Substitutions in a nanobody against an ABM domain-containing protein

The target, an ABM domain-containing protein: MGTQILTEVAARVDAQREEELLVGFHRLLQGPVPDGLVRTELLRGADGEWRIQTLWASREALDAMRALPEPPAAPSLFRSVGAEPHLAILEVAGQYADPVP

The starting nanobody: QVQLVESGGGLVQAGGSLRLSCAASGSLDTYIFTGWYRQAPGKQRELVAAITVGGSLEYADSVKGRFTLSRDNAKNTVYLQMNSLKPEDTAVYYCNVAGWTQYWGQGTQVTVSS

Predicted structure:
């Protein structure tokens, strides 16, 4: 299994735009996902901070998505609700997932 | 995967009107952007009009006041009403929807004669 990559897109979202953010993320979940997307989560933080974390199966999967000419979905979603997103790209160095008994 | 079919293009004299239609094979409610792009010969594809999940309408400056984007969700169809057409509006017009990836129609030719 190759090294998995986590992308994190974070932005501050005005309270009156948070419902639009939630609706938009829900729409993304209903559509086809890119090859190699393992999971994605919309996370509410403190003081209007929000994050979209996406786990990619490999660097190659992430690179293929980023090579497309169109803007990526997660930053685009934040911009569509008036926010200014910031991207971080992280390698997964260790992880645990509980295989629910 | 959604399929998009454009129609309504053609030849029209300057000052005339056309209405483009884009029929989607599935619900448009799974996308965060829906709209139209165009590409003239020798130019890059450019945004013409789009609607976001929040309902905001975005138009290229060159078409503001002349073009109107609308949706009919019951028919899974997006329309572009084009009024006061100019020769510089001549292009292939592409329907587009965007989610994790983007999907494009085959395009419909619009030719505006002087």
């Amino acid at each position: 299994m190759g090294t998995q990559i986590l992308t994190e897109v974070a932005a501050r979202v005005d309270a009156q735009r948070e419902e639009e953010l939630l609706v938009g993320f829900h729409r993304l979940l209903q559509g086809p996902v890119p090859d190699g997307l393992v999971r994605t989560e919309l996370l509410r933080g403190a003081d209007g901070e929000w994050r979209i974390q996406t786990l990619w199966a490999s660097r190659e999967a992430l690179d293929a998505m980023r090579a497309l000419p169109e803007p990526p979905a997660a930053p685009s979603l934040f911009r569509s609700v008036g926010a200014e997103p910031h991207l971080a790209i992280l390698e997964v160095a260790g992880q645990y997932a509980d295989p629910v008994p | 995967q959604v399929q998009l079919v454009e129609s309504g293009g053609g030849l029209v004299q300057a000052g005339g009107s056309l209405r483009l239609s884009c029929a989607a094979s599935g619900s448009l409610d799974t996308y965060i952007f829906t709209g139209w792009y165009r590409q003239a010969p020798g130019k890059q594809r450019e945004l013409v009009a789009a609607i976001t999940v929040g309902g905001s309408l975005e138009y290229a400056d060159s078409v503001k006041g002349r073009f109107t984007l609308s949706r009919d969700n019951a028919k899974n169809t997006v329309y572009l009403q084009m009024n006061s057409l100019k020769p510089e509006d001549t292009a292939v017009y592409y329907c587009n929807v965007a989610g994790w990836t983007q999907y494009w129609g085959q395009g419909t030719q619009v030719t505006v004669s002087s």

The site on the target combines helical residues, including Glu20, Gly24, Arg27, Leu28, Ser76 and Leu77, with loop residues such as Val33, Pro34 and Glu70. At the start, the binder's Ile32 in CDR1 lies against the helices, while its Trp100 in CDR3 spans target Leu28, Val33 and Pro34. Numbering runs sequentially along each chain and follows no antibody scheme.

Every structure and outcome here comes from computational prediction, not laboratory measurement. All substitutions are in the binder, and each variant is made from, and compared with, the best design so far.

1. Q: What does Gly54Tyr do in CDR2?

A: The variant is predicted to bind worse and is set aside. Glycine only grazes target Glu20, and with tyrosine the binder cannot be placed reliably. The loop may need glycine's small size or backbone freedom.

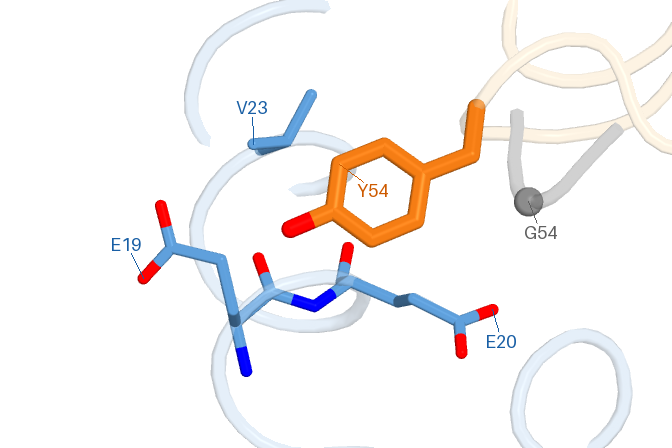
Gly54Tyr near target Glu19, Glu20 and Val23, with the old side chain gray, the new one orange and target residues blue. Dashes in these pictures mark polar contacts in a single prediction; a bond that most other predictions lack is treated as absent in the text.

2. Q: How does Gly99Ser fare in CDR3?

A: Predicted affinity is about the same, so glycine stays. Both residues merely brush target Leu28 and Ala73. A small side chain seems to fit, but its hydroxyl finds no evident partner.

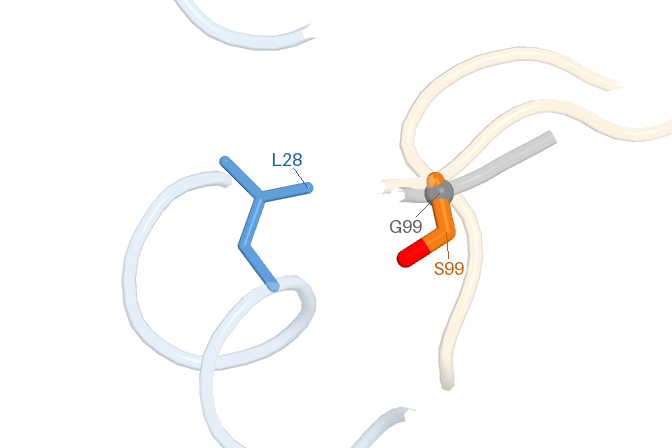
Gly99Ser near target Leu28.

3. Q: What follows from Ala98Met in CDR3?

A: Predicted affinity rises, and the substitution is kept. Alanine has no consistent target contact, whereas methionine reaches target Ser76. The binder's Val53 also gains contact with target Glu20. The long, flexible side chain probably fills space that alanine leaves open.

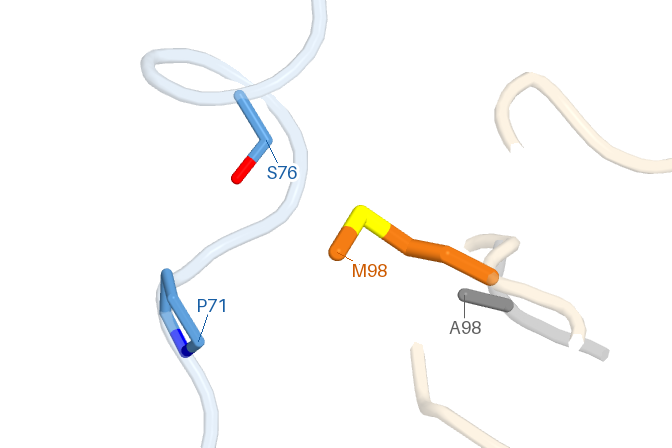
Ala98Met near target Pro71 and Ser76.

4. Q: And Met98Val, at the same position?

A: The predicted effect is negative, so methionine stays. In place of a design that touches target Ser76, valine gives one with an uncertain binding position. It is hydrophobic too, but short and branched near the backbone, which suggests that reach or shape matters.

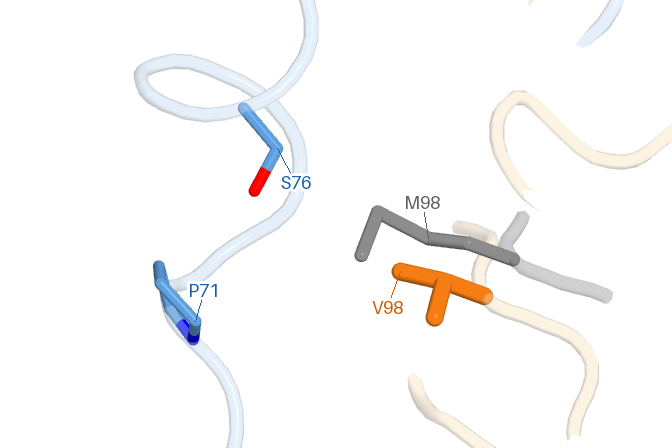
Met98Val near target Pro71 and Ser76.

5. Q: What is the effect of Ser56Arg in CDR2?

A: This variant is predicted to bind better and becomes the best design so far. Serine hardly meets target Glu20, but arginine forms a salt bridge with it. Arginine also lies against target Arg17, bringing like charges close together, a cost that the new contacts apparently outweigh.

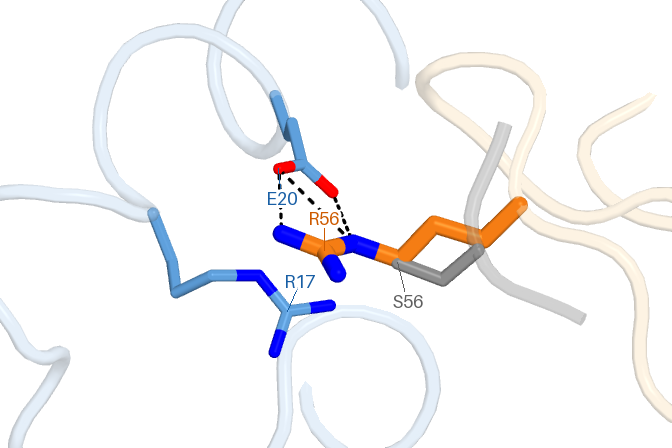
Ser56Arg near target Arg17 and Glu20.

6. Q: How does Tyr31Glu fare in CDR1?

A: Predicted affinity falls sharply, and tyrosine stays. Tyr31 hydrogen-bonds to target Arg27 through its backbone, which glutamate could in principle do too, yet no dependable arrangement of the complex emerges. The ring may support the loop's shape, though the contacts do not establish this.

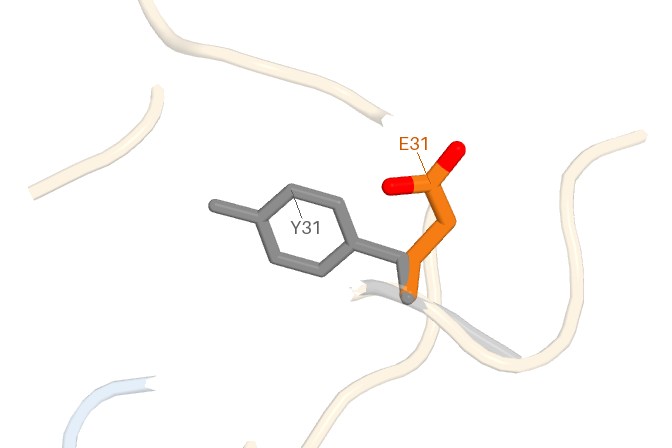
Tyr31Glu, with no target residue near enough to be drawn.

7. Q: What does Thr101Phe do in CDR3?

A: It is expected to help and is carried forward. Threonine only skims target Leu68, while phenylalanine settles against target Val33, Pro34, Met65 and Leu68. A large aromatic ring plausibly suits this nonpolar patch by shielding more of it from water.

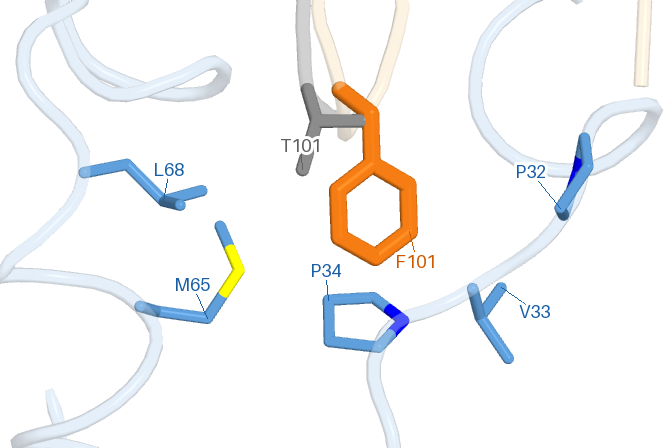
Thr101Phe near target Val33, Pro34, Met65 and Leu68.

8. Q: What happens with Tyr31Phe in CDR1?

A: Predicted affinity is essentially unchanged, so tyrosine remains. The backbone hydrogen bond to target Arg27 survives, although the binder's Asp29 loses its own bond to that residue, and its Phe33 loses contact with target Ser76 and Ser80. Tyrosine's hydroxyl appears dispensable.

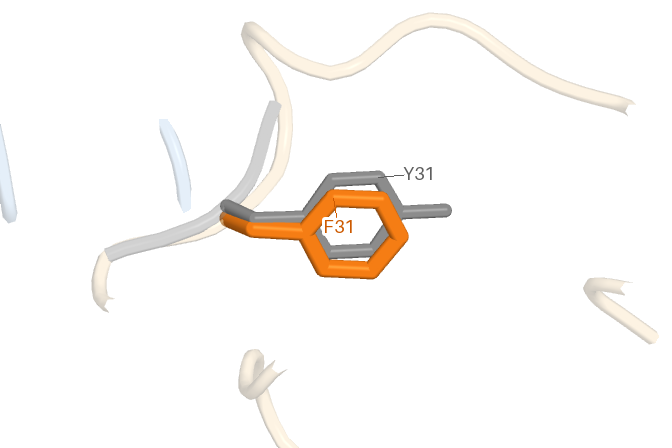
Tyr31Phe, with no target residue in drawing range.

9. Q: What comes of pairing Ile32Asn in CDR1 with Phe101Asp in CDR3?

A: The pair is predicted to bind far worse and is dropped. Asparagine hydrogen-bonds to the backbone of target Gly24 and touches Arg27, but gives up isoleucine's contacts with target Leu28, Ser76 and Leu77. Aspartate retains only a faint touch on target Met65. The binder's Tyr31, Thr52 and Val53 lose contacts too. Polar groups probably suit these nonpolar surfaces poorly, but the blame cannot be divided.

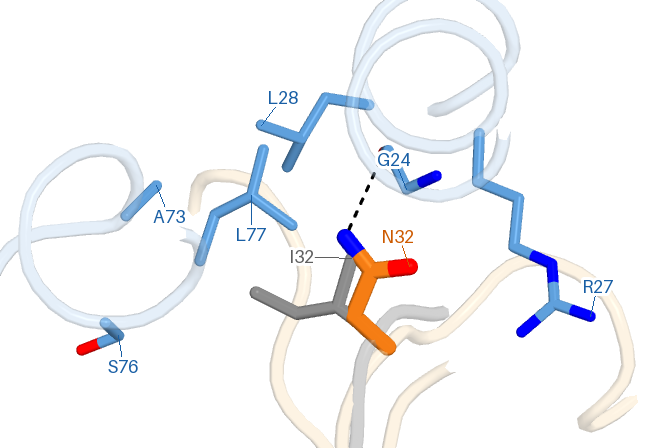
Ile32Asn near target Gly24, Arg27, Leu28, Ser76 and Leu77.

10. Q: What if Met98Ala and Phe101Thr are made together in CDR3?

A: Predicted affinity falls, and neither is kept. Both positions return to their starting residues, and neither holds a lasting contact, leaving target Ser76 and the patch around Val33 less covered. This agrees with the separate predicted gains from methionine and phenylalanine.

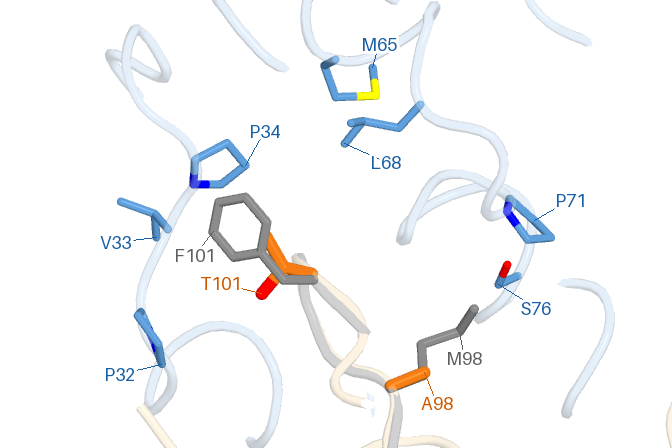
Met98Ala and Phe101Thr near target Val33, Pro34, Met65, Leu68 and Ser76.

11. Q: How do Thr30Ile and Thr34Val fare together in CDR1?

A: The predicted effect is positive, and both are carried forward. Thr30 by now only brushes target Arg27 and Gln30, whereas isoleucine rests against Gln30. Binder position 34 has no regular target contact before or after. Closer packing at 30 or an effect within the binder at 34 could be responsible, and neither is tested alone.

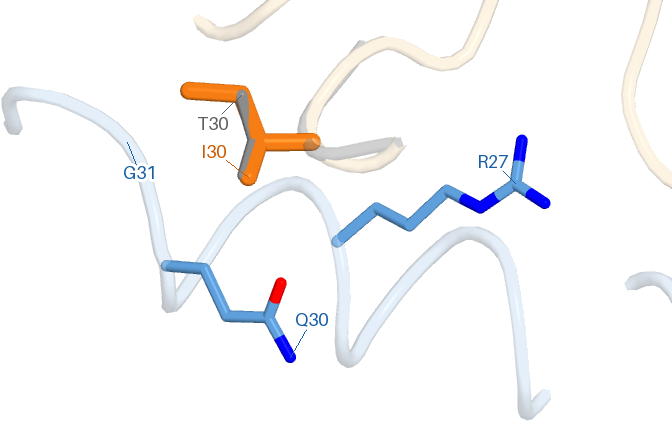
Thr30Ile near target Arg27, Gln30 and Gly31.

12. Q: What does Thr52Leu do in CDR2?

A: It makes little difference to predicted binding, so threonine stays. Threonine sits against target Ser80, which leucine only grazes. Extra hydrophobic bulk seems to offer nothing beside this small polar residue.

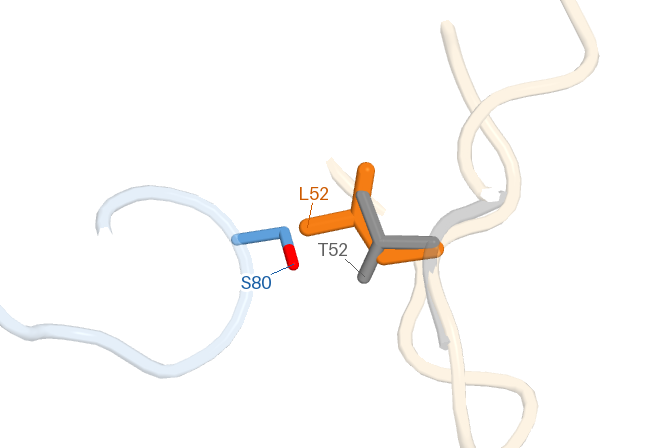
Thr52Leu near target Ser80.

13. Q: What about Gly54Tyr in CDR2 together with Gln102Tyr in CDR3?

A: The combination is expected to hurt and is discarded. Tyr54 hydrogen-bonds to target Glu19 and touches Glu20 and Val23. Tyr102 keeps glutamine's contact with target Glu70 and adds Pro71. These added contacts do not explain the loss. Gly54Tyr was unfavorable alone in the starting design, making it a suspect, but the effect of Gln102Tyr remains unknown.

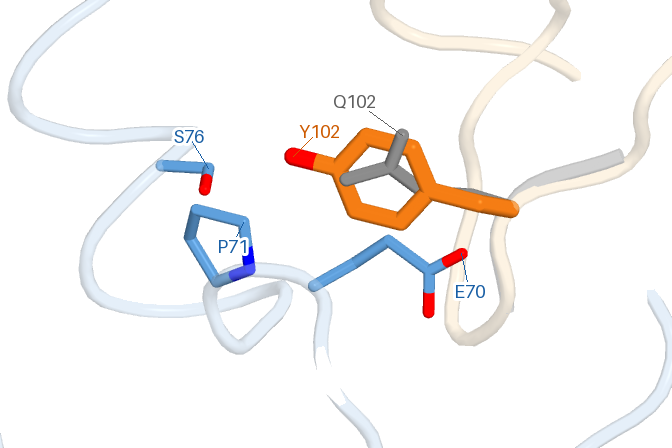
Gln102Tyr near target Glu70, Pro71 and Ser76.

14. Q: What follows from Ile30Glu and Ile32Thr, both in CDR1?

A: Predicted affinity drops steeply, so both isoleucines stay. Glutamate still meets target Gln30 and adds Gly31. Threonine keeps target Gly24, Leu28 and Leu77 but loses Ser76. Elsewhere, the binder's Met98 also parts from Ser76, and its Val53 from target Val23. A smaller, more polar residue at 32 may loosen the fit, though the new charge at 30 could also contribute.

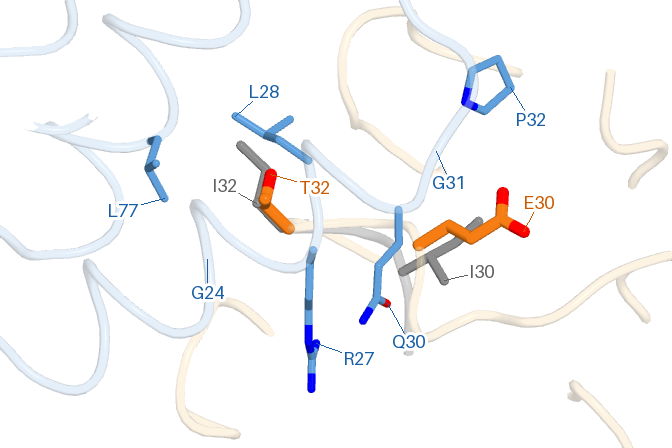
Ile30Glu and Ile32Thr near target Gly24, Leu28, Gln30, Gly31 and Leu77.

15. Q: How does Tyr31Leu fare in CDR1?

A: It is predicted to bind worse and is not kept. The backbone hydrogen bond to target Arg27 persists, so the contacts offer no explanation. With phenylalanine tolerated and both leucine and glutamate unfavorable, the position seems to need an aromatic ring, perhaps to brace the loop.

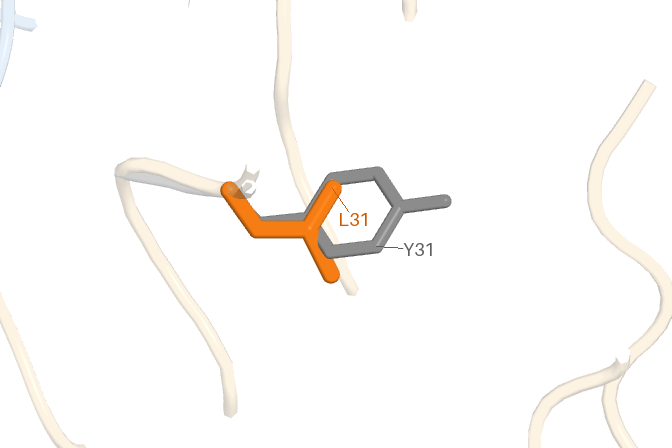
Tyr31Leu, with no target residue close enough to be shown.

16. Q: What is the effect of Tyr31Asp in CDR1 with Met98Ile in CDR3?

A: The predicted effect is strongly negative, and both are rejected. The binder's placement becomes too uncertain to say what replaces the contacts with target Arg27 and Ser76. Losing the ring at 31 and branching the side chain at 98 both echo earlier setbacks, but their shares cannot be separated.

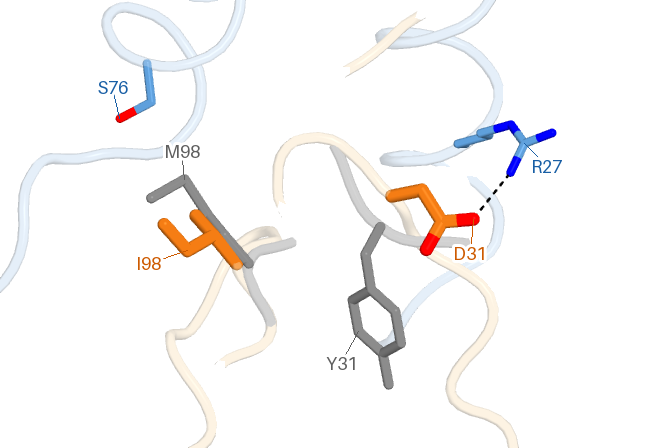
Tyr31Asp and Met98Ile near target Arg27 and Ser76.

The best design overall is variant 11, which carries Thr30Ile, Thr34Val, Ser56Arg, Ala98Met and Thr101Phe. It is predicted to bind far better than the starting nanobody, and its interface is modelled with confidence.

Its sequence: QVQLVESGGGLVQAGGSLRLSCAASGSLDIYIFVGWYRQAPGKQRELVAAITVGGRLEYADSVKGRFTLSRDNAKNTVYLQMNSLKPEDTAVYYCNVMGWFQYWGQGTQVTVSS

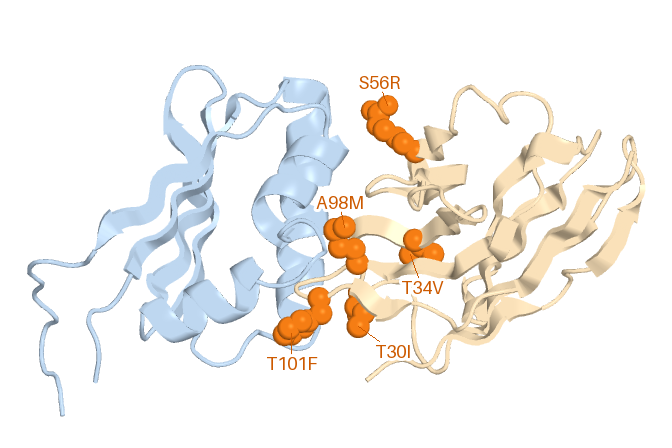
The whole final complex, with the target pale blue, the binder pale orange and side chains that differ from the start as orange spheres.

Against this target, the predictions favor a largely nonpolar center. The binder's Ile32 covers target Gly24, Leu28, Ser76 and Leu77. Its Trp100, never varied, hydrogen-bonds to the backbone of target Leu28 and lies against the neighboring loop. Next to it, position 101 favors a large hydrophobic ring for target Val33, Pro34, Met65 and Leu68, and position 98 favors a long, flexible methionine that reaches target Ser76.

Around this center, the predictions favor arginine at binder position 56 to pair with target Glu20, an aromatic residue at 31, and Ile30 with Val34, which are supported only as a pair. They argue against tyrosine at 54, a short side chain at 98 and a nonaromatic residue at 31. Variants that bring polar or acidic residues into 30, 32 or 101 also fare poorly, though only combinations were tried. Added contacts alone do not guarantee higher predicted affinity.